# Side-chain replacements in a minibinder against a Dracunculus medinensis TPM domain protein

The surface covered by the binder lay mostly along one helix of the target, a TPM domain-containing protein from Dracunculus medinensis. This helix displayed a row of phenylalanines and leucines, with acidic and polar residues toward one end and a short stretch from earlier in the chain alongside. An 81-residue minibinder met it with two helices and the loop between them.

Target sequence: MMLSLLSLFLASGPVLRDDTQHWSPNTYPNPQINYTLCNTWPASTLCDPDHILTDHWRMIINKNIQEQIEKLRNSSDLLYNDNASGRCHRNATNGITIYVILANRIITTSNNSIDTDLINFGNGVADKYGLNSQSCKNFIVIVGVEEAKLAYVRTGYDLKLPNDLMKIIFKEYSELFNAKNYMEGLNKIITEIGERMNDLSLQVFFSKFSYLLSAIDLENRKYNVFY

Starting binder sequence: MSDDDLEEIKRQARILLVFYLAARKRGYSDKKIRKMIQSVLLKLAKEGMSSEKIDEIQSILSEAMSGGDEEVVKEIIKKLE

Co-folded model of the target and the binder:
């Protein structure tokens, strides 16, 4: 699923030094390889090399991302496409991962719209992280670019999610972005992603459970109908 | 209430309580599981189940799940068999 871009309202406080930081997918750091360049912690999937977040909010958001990943670990198998069975199920993966990558500015090299540049950047970073080459494409990448005032969400192809899920979630919290509460808004979006995916997995679980109960009920009717 | 109504009430309550235990084992929160169960009851009502049956099922579910004790749920499942 691809989310339509959402305007980010710039924090008006001390902004990063803009003139030195145009990221490309080749130069943007990977928090799994070098968390120090991302200003995060070991094993983090959050990257904020330009200090878009305060130190306080970076810690809160990093913790929240890990909490959502952990919440989804035991239900991840319910959210994969049927054709992903061998690649994603059982012990093939540690569950769905959520990356949040933030930048002040990205390289724009043509007359592309800023939307296209953001999409190309986010997809390129996902490629450089190996997310599209790994066996199970069970990832979510949230990309925020402050200068563009836009965010982009990419979901892995092995995830079975409603096409407009991310758009709906970002729309619900768009007012926090507009009211200069973008860090709180981002944090609430991350939580809502986890909550909605957890809810979706429970619906899938019930559907599978209900199917099994229908099969048992048919067998019971078969025996009871014999008089 | 007829014997057929009582048996249907028992069957539905048992199914939902077994689902509750299975969903708890998968790590879903009580709040989410109860919300899912309420949506199932709403669907049954839309498919024609009387409000009297729905209320009785809800009463059984409330008794079983209110304390958050899985052993109470298991005991009530046995009583519904």
């Amino acid at each position: 699923m691809m989310l339509s871009l959402l305007s980010l309202f710039l924090a008006s406080g001390p902004v990063l030094r803009d003139d030195t930081q145009h990221w490309s997918p080749n130069t943007y750091p990977n928090p799994q390889i070098n968390y120090t360049l991302c200003n995060t912690w070991p094993a983090s999937t959050l990257c904020d090399p330009d200090h878009i977040l305060t130190d306080h909010w970076r810690m809160i958001i990093n913790k929240n991302i890990q909490e959502q990943i952990e919440k989804l670990r035991n239900s991840s198998d319910l959210l994969y496409n049927d054709n992903a069975s061998g690649r994603c199920h059982r012990n093939a993966t540690n569950g769905i991962t959520i990356y949040v990558i933030l930048a002040n500015r990205i390289i724009t090299t043509s007359n592309n719209s800023i939307d296209t540049d953001l999409i190309n950047f986010g997809n390129g970073v996902a490629d450089k992280y190996g997310l599209n080459s790994q066996s199970c494409k069970n990832f979510i990448v949230i990309v925020g670019v402050e200068e563009a005032k836009l965010a982009y969400v990419r979901t892995g192809y092995d995830l079975k999610l409603p096409n407009d899920l991310m758009k709906i979630i970002f729309k619900e919290y768009s007012e926090l972005f507009n009211a200069k509460n973008y860090m709180e808004g981002l944090n609430k979006i991350i939580t809502e992603i986890g909550e909605r995916m957890n809810d979706l997995s429970l619906q899938v679980f019930f559907s599978k459970f209900s199917y099994l109960l229908s099969a048992i009920d048919l067998e019971n009717r078969k025996y009871n109908v014999f008089y | 209430m007829s014997d057929d109504d009582l048996e249907e009430i028992k069957r539905q309550a048992r199914i939902l309580l077994v689902f509750y235990l299975a969903a708890r084992k998968r790590g879903y929160s009580d709040k989410k599981i109860r919300k899912m169960i309420q949506s199932v009851l709403l669907k049954l009502a839309k498919e024609g189940m009387s409000s009297e049956k729905i209320d009785e099922i809800q009463s059984i579910l409330s008794e079983a799940m209110s304390g958050g004790d899985e052993e109470v749920v298991k005991e009530i499942i046995k009583k519904l068999e």

All structures and outcomes here were computed by structure prediction, and none was confirmed by experiment. In each round, a script made one replacement in the template, meaning the best design so far, and the result was compared with that template.

## Round 1: tyrosine 28 to threonine

Changing binder tyrosine 28 to threonine gave a design that ranked far worse. From the loop between the helices, Tyr28 had rested against target Asn198, Ser201 and Leu202 and hydrogen bonded to Ser201. Threonine also carries a hydroxyl, but on a much shorter side chain that probably could neither reach as far nor fill the space. The variant could not be placed reliably on the target, and tyrosine stayed.

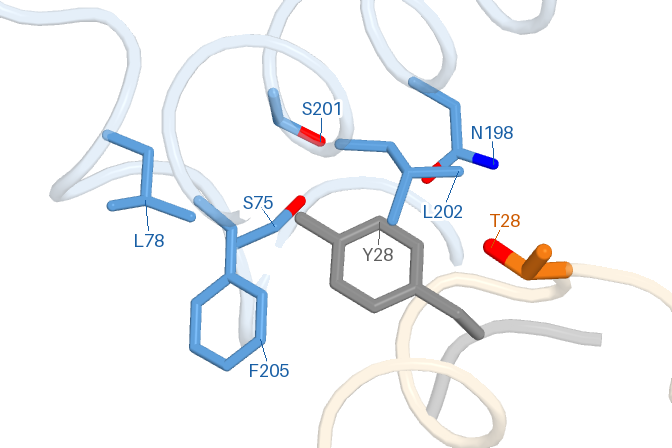
Tyrosine 28 to threonine near target Asn198, Ser201 and Leu202, with the old side chain in gray, the new one in orange and target residues in blue. Here and below, any dashes link polar atoms that lie close in one sampled model; the discussion ignores those that don't recur across predictions.

## Round 2: alanine 22 to phenylalanine

Replacing alanine 22 with phenylalanine, in the binder's first helix, left predicted affinity about the same. Alanine had touched target Phe205, and the ring extended that contact to Phe209. Elsewhere, binder Lys32 gained a hydrogen bond to target Asn198, while binder Arg26 came close to the similarly charged target Arg90. Gains and costs may have cancelled, and the template kept alanine.

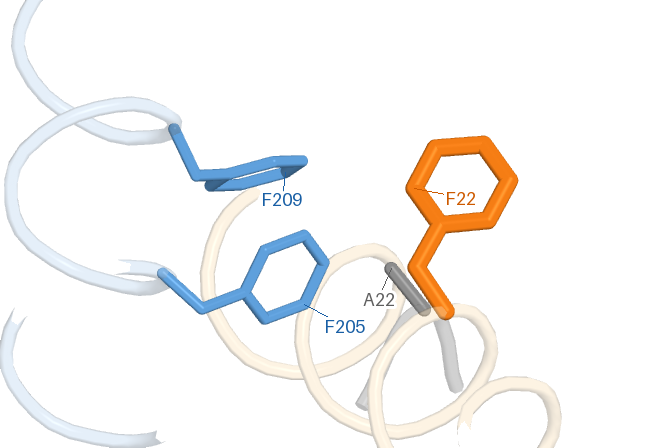
Alanine 22 to phenylalanine, with target Phe205 and Phe209.

## Round 3: arginine 26 to glutamate

Arginine 26 to glutamate was predicted to destabilize the complex severely. In the first helix, Arg26 had formed a salt bridge with target Asp77, hydrogen bonded to the backbone of Asn74 and lain against Leu78 and Phe205. No trustworthy binding arrangement emerged for the variant. Reversing the charge presumably turned attraction to Asp77 into repulsion, and the replacement was discarded.

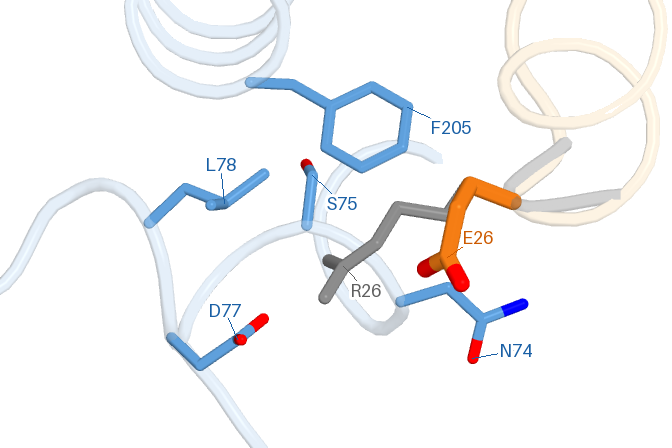
Arginine 26 to glutamate, with the variant overlaid on the template's pose near target Asn74, Asp77, Leu78 and Phe205.

## Round 4: valine 18 to isoleucine

With valine 18 changed to isoleucine, the ranking hardly moved. Both of these branched hydrophobic side chains leaned from the first helix onto target Phe209. The extra carbon found no new partner, and valine was retained.

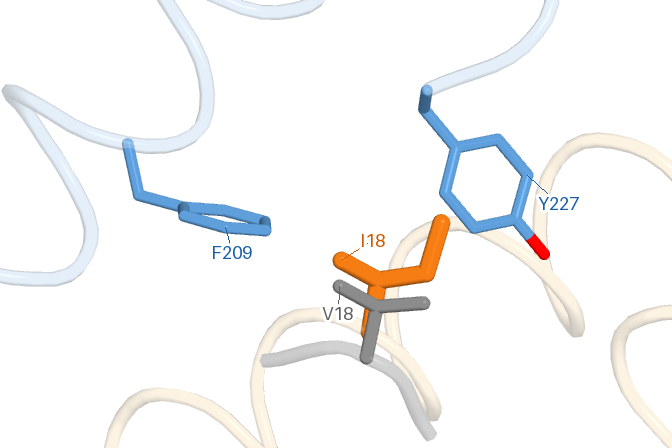
Valine 18 to isoleucine, with target Phe209 and Tyr227.

## Round 5: tyrosine 28 to histidine

Tyrosine 28 to histidine was computed to be highly unfavorable. The binder's position became uncertain, so no new contacts could be assigned. Histidine is aromatic and can hydrogen bond, but it is smaller and more polar than tyrosine, and probably could not both cover target Leu202 and reach Ser201. The template was unchanged.

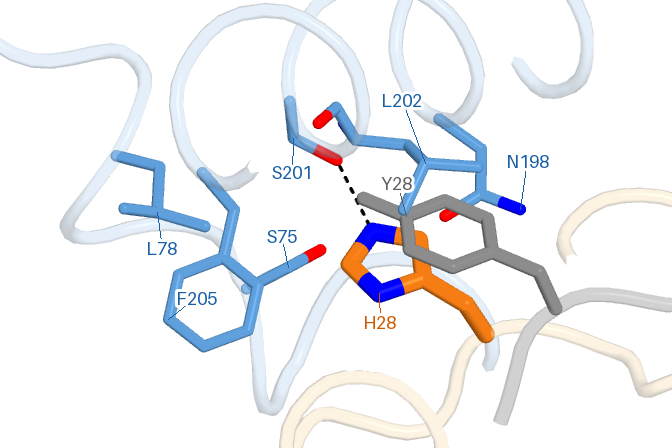
Tyrosine 28 to histidine, with target Asn198, Ser201 and Leu202.

## Round 6: methionine 36 to glutamine

Methionine 36 to glutamine, in the binder's second helix, was predicted to improve binding. Methionine had contacted target Leu202, Gln203 and Phe206, whereas glutamine touched only Leu202 and Gln203 in this model. An amide may suit the polar border beside Gln203, but no new hydrogen bond appeared, and the contacts alone did not explain the gain. This design became the template.

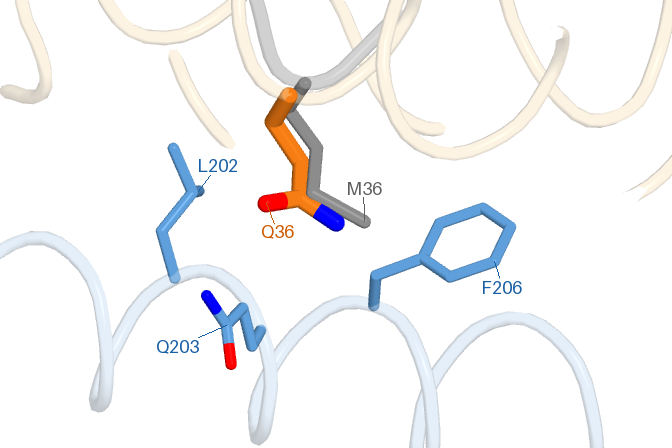
Methionine 36 to glutamine, with target Leu202, Gln203 and Phe206.

## Round 7: isoleucine 15 to leucine

Exchanging isoleucine 15 for leucine made no appreciable difference to predicted affinity. From the first helix, isoleucine had met target Leu213, and leucine reached Phe209 and Ser210 as well. The two isomers apparently suited this hydrophobic patch equally, despite the wider spread of contacts. Isoleucine remained.

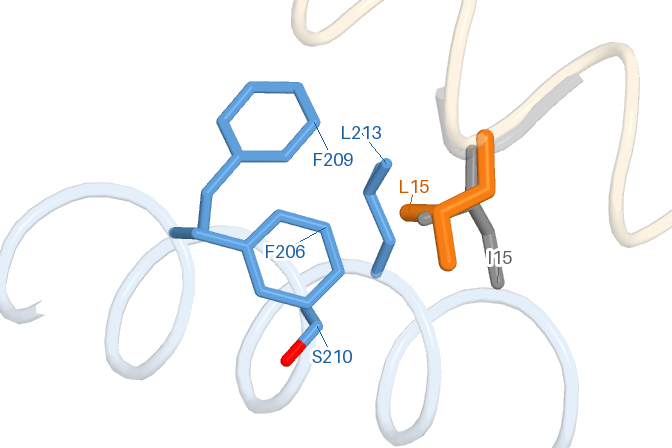
Isoleucine 15 to leucine, with target Phe209, Ser210 and Leu213.

## Round 8: tyrosine 28 to glutamate

Predicted affinity was far lower after tyrosine 28 was changed to glutamate. In the current template, tyrosine sat among target Ser75, Asn198 and Leu202, still hydrogen bonded to Ser201. The variant yielded no dependable model of the complex and was dropped. Like threonine and histidine, glutamate lacked the long, hydroxyl-tipped ring, and its charge may have added a cost beside Leu202.

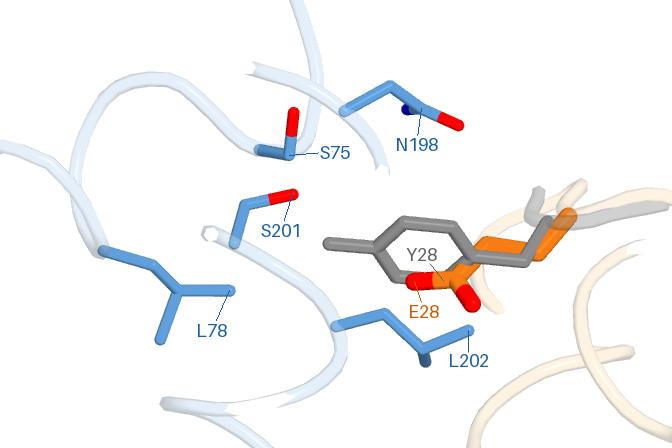
Tyrosine 28 to glutamate, with the variant overlaid on the template's pose near target Ser75, Asn198, Ser201 and Leu202.

## Round 9: arginine 11 to leucine

Arginine 11 to leucine was predicted to stabilize the complex. Early in the first helix, arginine had formed a salt bridge with target Asp217, while leucine only grazed Ile216. The binder shifted, bringing its Gln12 against target Leu213 and its Ile15 against Phe209 and Leu212. In exchange, binder Val18 left target Phe209, Phe19 left Leu202, and Lys32 no longer lay against Asn198.

The benefit probably came from this new seating more than from the leucine's own contact. Exposed salt bridges often contribute little, because water solvates both charges well. The new template carried both Leu11 and Gln36.

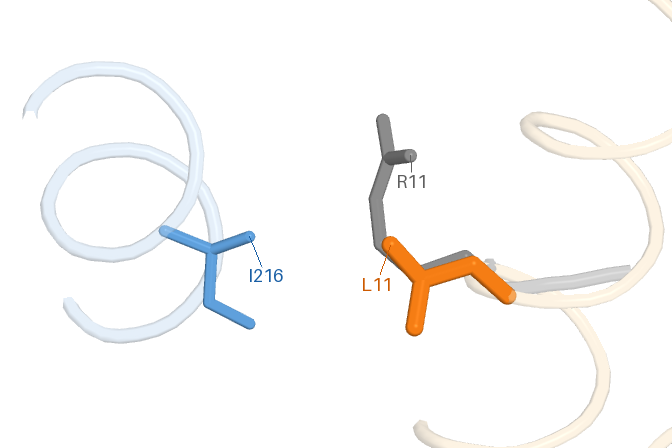
Arginine 11 to leucine near target Ile216, with the old binder overlaid on the new pose.

## Round 10: serine 39 to glutamate

The design ranked worse when serine 39, in the second helix, became glutamate. Serine had no persistent target partner, and glutamate merely brushed target Gln203. The binder moved, regaining the Val18 and Phe19 contacts lost in round 9 and forming a hydrogen bond from Lys32 to target Asn198, but giving up the new packing of Gln12 and Ile15. That trade may explain the decline, although its cause was unclear. Serine was kept.

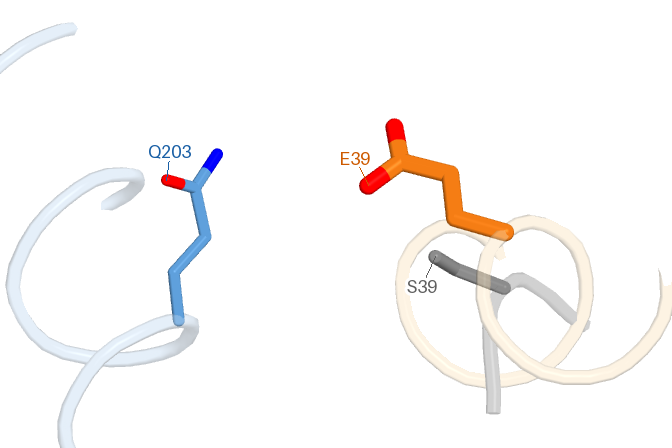
Serine 39 to glutamate, with target Gln203.

## Round 11: tyrosine 28 to methionine

Tyrosine 28 to methionine was predicted to impair binding greatly. Tyrosine had fitted against target Ser75, Asn198, Ser201 and Leu202, and without it the binder again had no well-defined placement. Methionine offered length and hydrophobicity, but neither a flat ring nor a hydroxyl for Ser201. Together, the variants at this position suggested that reach, shape and hydrogen bonding were needed in combination. Tyr28 stayed.

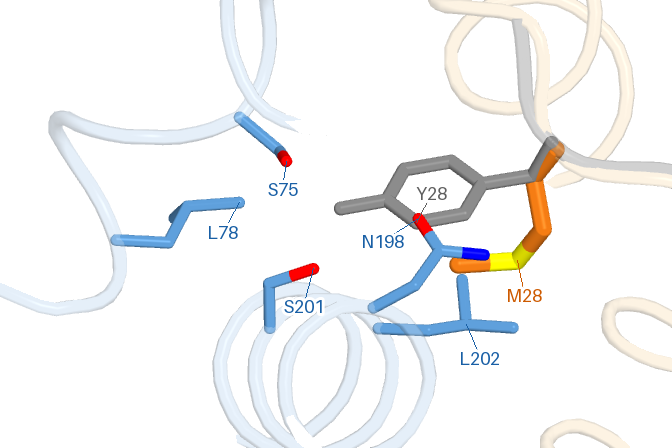
Tyrosine 28 to methionine, with the variant overlaid on the template's pose near target Ser75, Asn198, Ser201 and Leu202.

## Round 12: alanine 22 to methionine

Alanine 22 to methionine lowered predicted affinity and was not adopted. Like phenylalanine earlier, methionine added target Phe209 to the existing Phe205 contact. The binder shifted, however, much as in round 10, and its Gln12, Ile15 and Leu16 lost target Leu213, Leu212 and Phe209, respectively. Bulk alone was an incomplete explanation, since phenylalanine had been tolerated. That trial used an earlier template, so the newer seating may have been less accommodating.

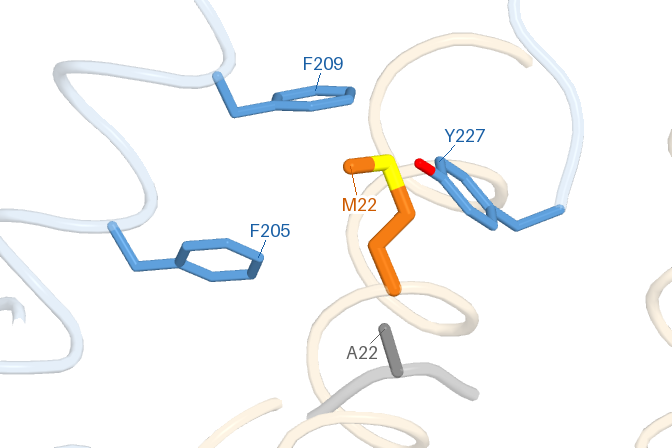
Alanine 22 to methionine, with target Phe205, Phe209 and Tyr227.

## Round 13: leucine 6 to methionine

Leucine 6 to methionine was computed to be essentially neutral. Near the start of the first helix, neither side chain made lasting contact with the target, so this conservative exchange had little to act on. The template kept leucine.

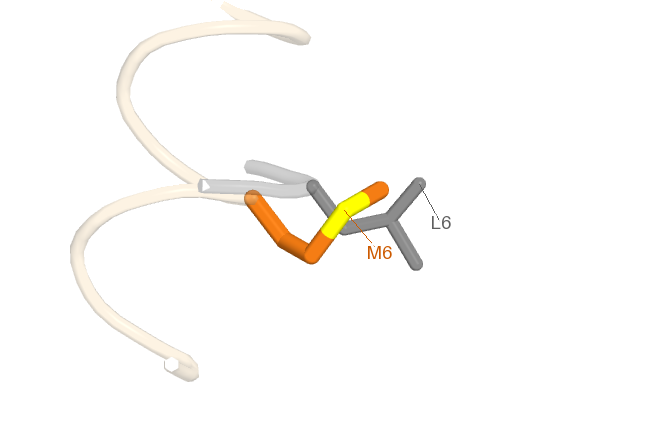
Leucine 6 to methionine, with no target residue close enough to be drawn.

## Round 14: arginine 26 to tyrosine

Changing arginine 26 to tyrosine made predicted affinity much lower. Tyrosine preserved the hydrogen bond to the backbone of target Asn74 and the packing against Leu78 and Phe205, and it added Ser75. It could not supply the salt bridge to Asp77, which pointed to the importance of the positive charge. The binder also moved, losing the Gln12 and Ile15 contacts gained in round 9. Arginine was retained.

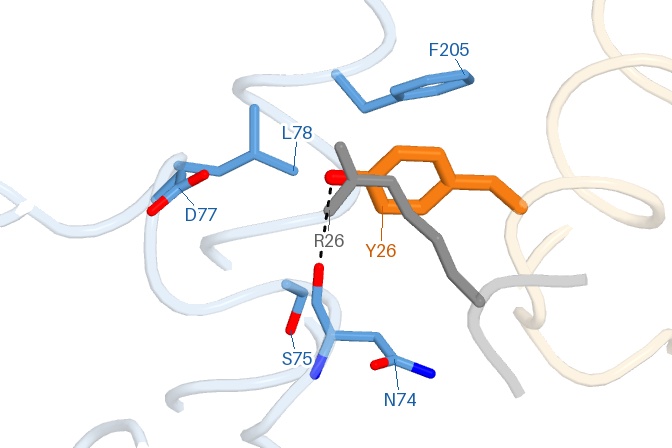
Arginine 26 to tyrosine, with target Asn74, Ser75, Asp77, Leu78 and Phe205.

## Round 15: isoleucine 37 to valine

Isoleucine 37 to valine ranked about level with the template. Either side chain reached target Phe206 from the second helix, so the smaller one seemed sufficient. Binder Ile15 lost touch with target Leu212 at no evident cost, and the template stood.

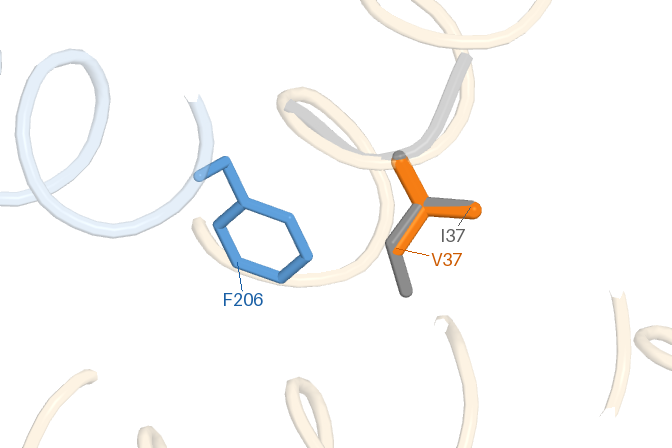
Isoleucine 37 to valine, with target Phe206.

## Round 16: arginine 26 to leucine

Arginine 26 to leucine was computed to be unfavorable and was set aside. Leucine kept only the contact with target Phe205, losing Asn74, Asp77 and Leu78, and the binder shifted as in round 12. Every replacement at this position had removed the positive charge, a plausible shared reason for the declines. The contacts did not explain why leucine cost less than tyrosine, which preserved more of them.

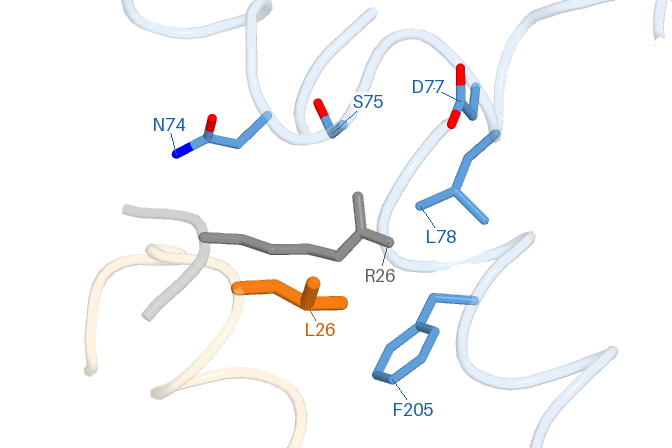
Arginine 26 to leucine, with target Asn74, Asp77, Leu78 and Phe205.

## The final design

The best design was the one from round 9, combining methionine 36 to glutamine with arginine 11 to leucine. It ranked far better than the starting binder, and its interface was predicted with confidence.

Final binder sequence: MSDDDLEEIKLQARILLVFYLAARKRGYSDKKIRKQIQSVLLKLAKEGMSSEKIDEIQSILSEAMSGGDEEVVKEIIKKLE

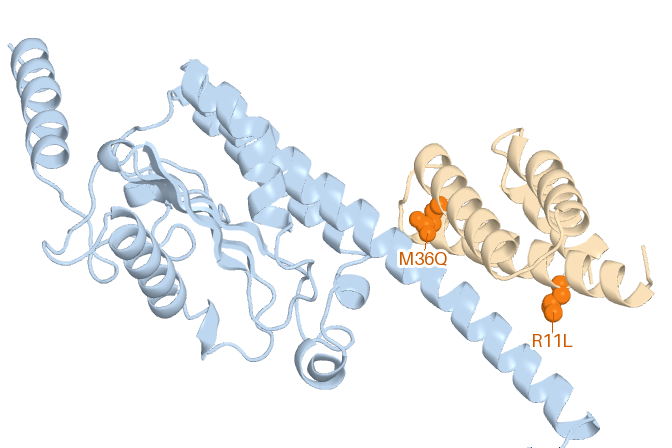
The final complex, with the target in pale blue, the binder in pale orange and the changed side chains, Leu11 and Gln36, as orange spheres.

## What this target wants from a binder

The predictions favored tyrosine at binder position 28, lying against target Leu202 and hydrogen bonded to Ser201, and arginine at position 26, paired with target Asp77 and the Asn74 backbone. Every alternative tried at either position lowered predicted affinity, usually by a large margin. Nearby, binder Lys32 paired with target Glu195 and Asp199, though it was never varied.

The hydrophobic center, target Phe205, Phe206 and Phe209, was covered mainly by binder Leu16, Phe19, Ala22, Ala23, Ile33, Ile37 and Val40. Beyond it, binder Gln12 met target Leu213, and Ile15 met Phe209 and Leu212. Similar aliphatic side chains were interchangeable at binder positions 15, 18 and 37, and enlarging position 22 brought no predicted benefit.

At the margins, the models preferred glutamine to methionine at binder position 36, and leucine to arginine at position 11, even at the price of a salt bridge. They argued against glutamate at 39 and methionine at 22, both of which disturbed the packing toward target Leu212 and Leu213, and most strongly against giving up Tyr28 or Arg26.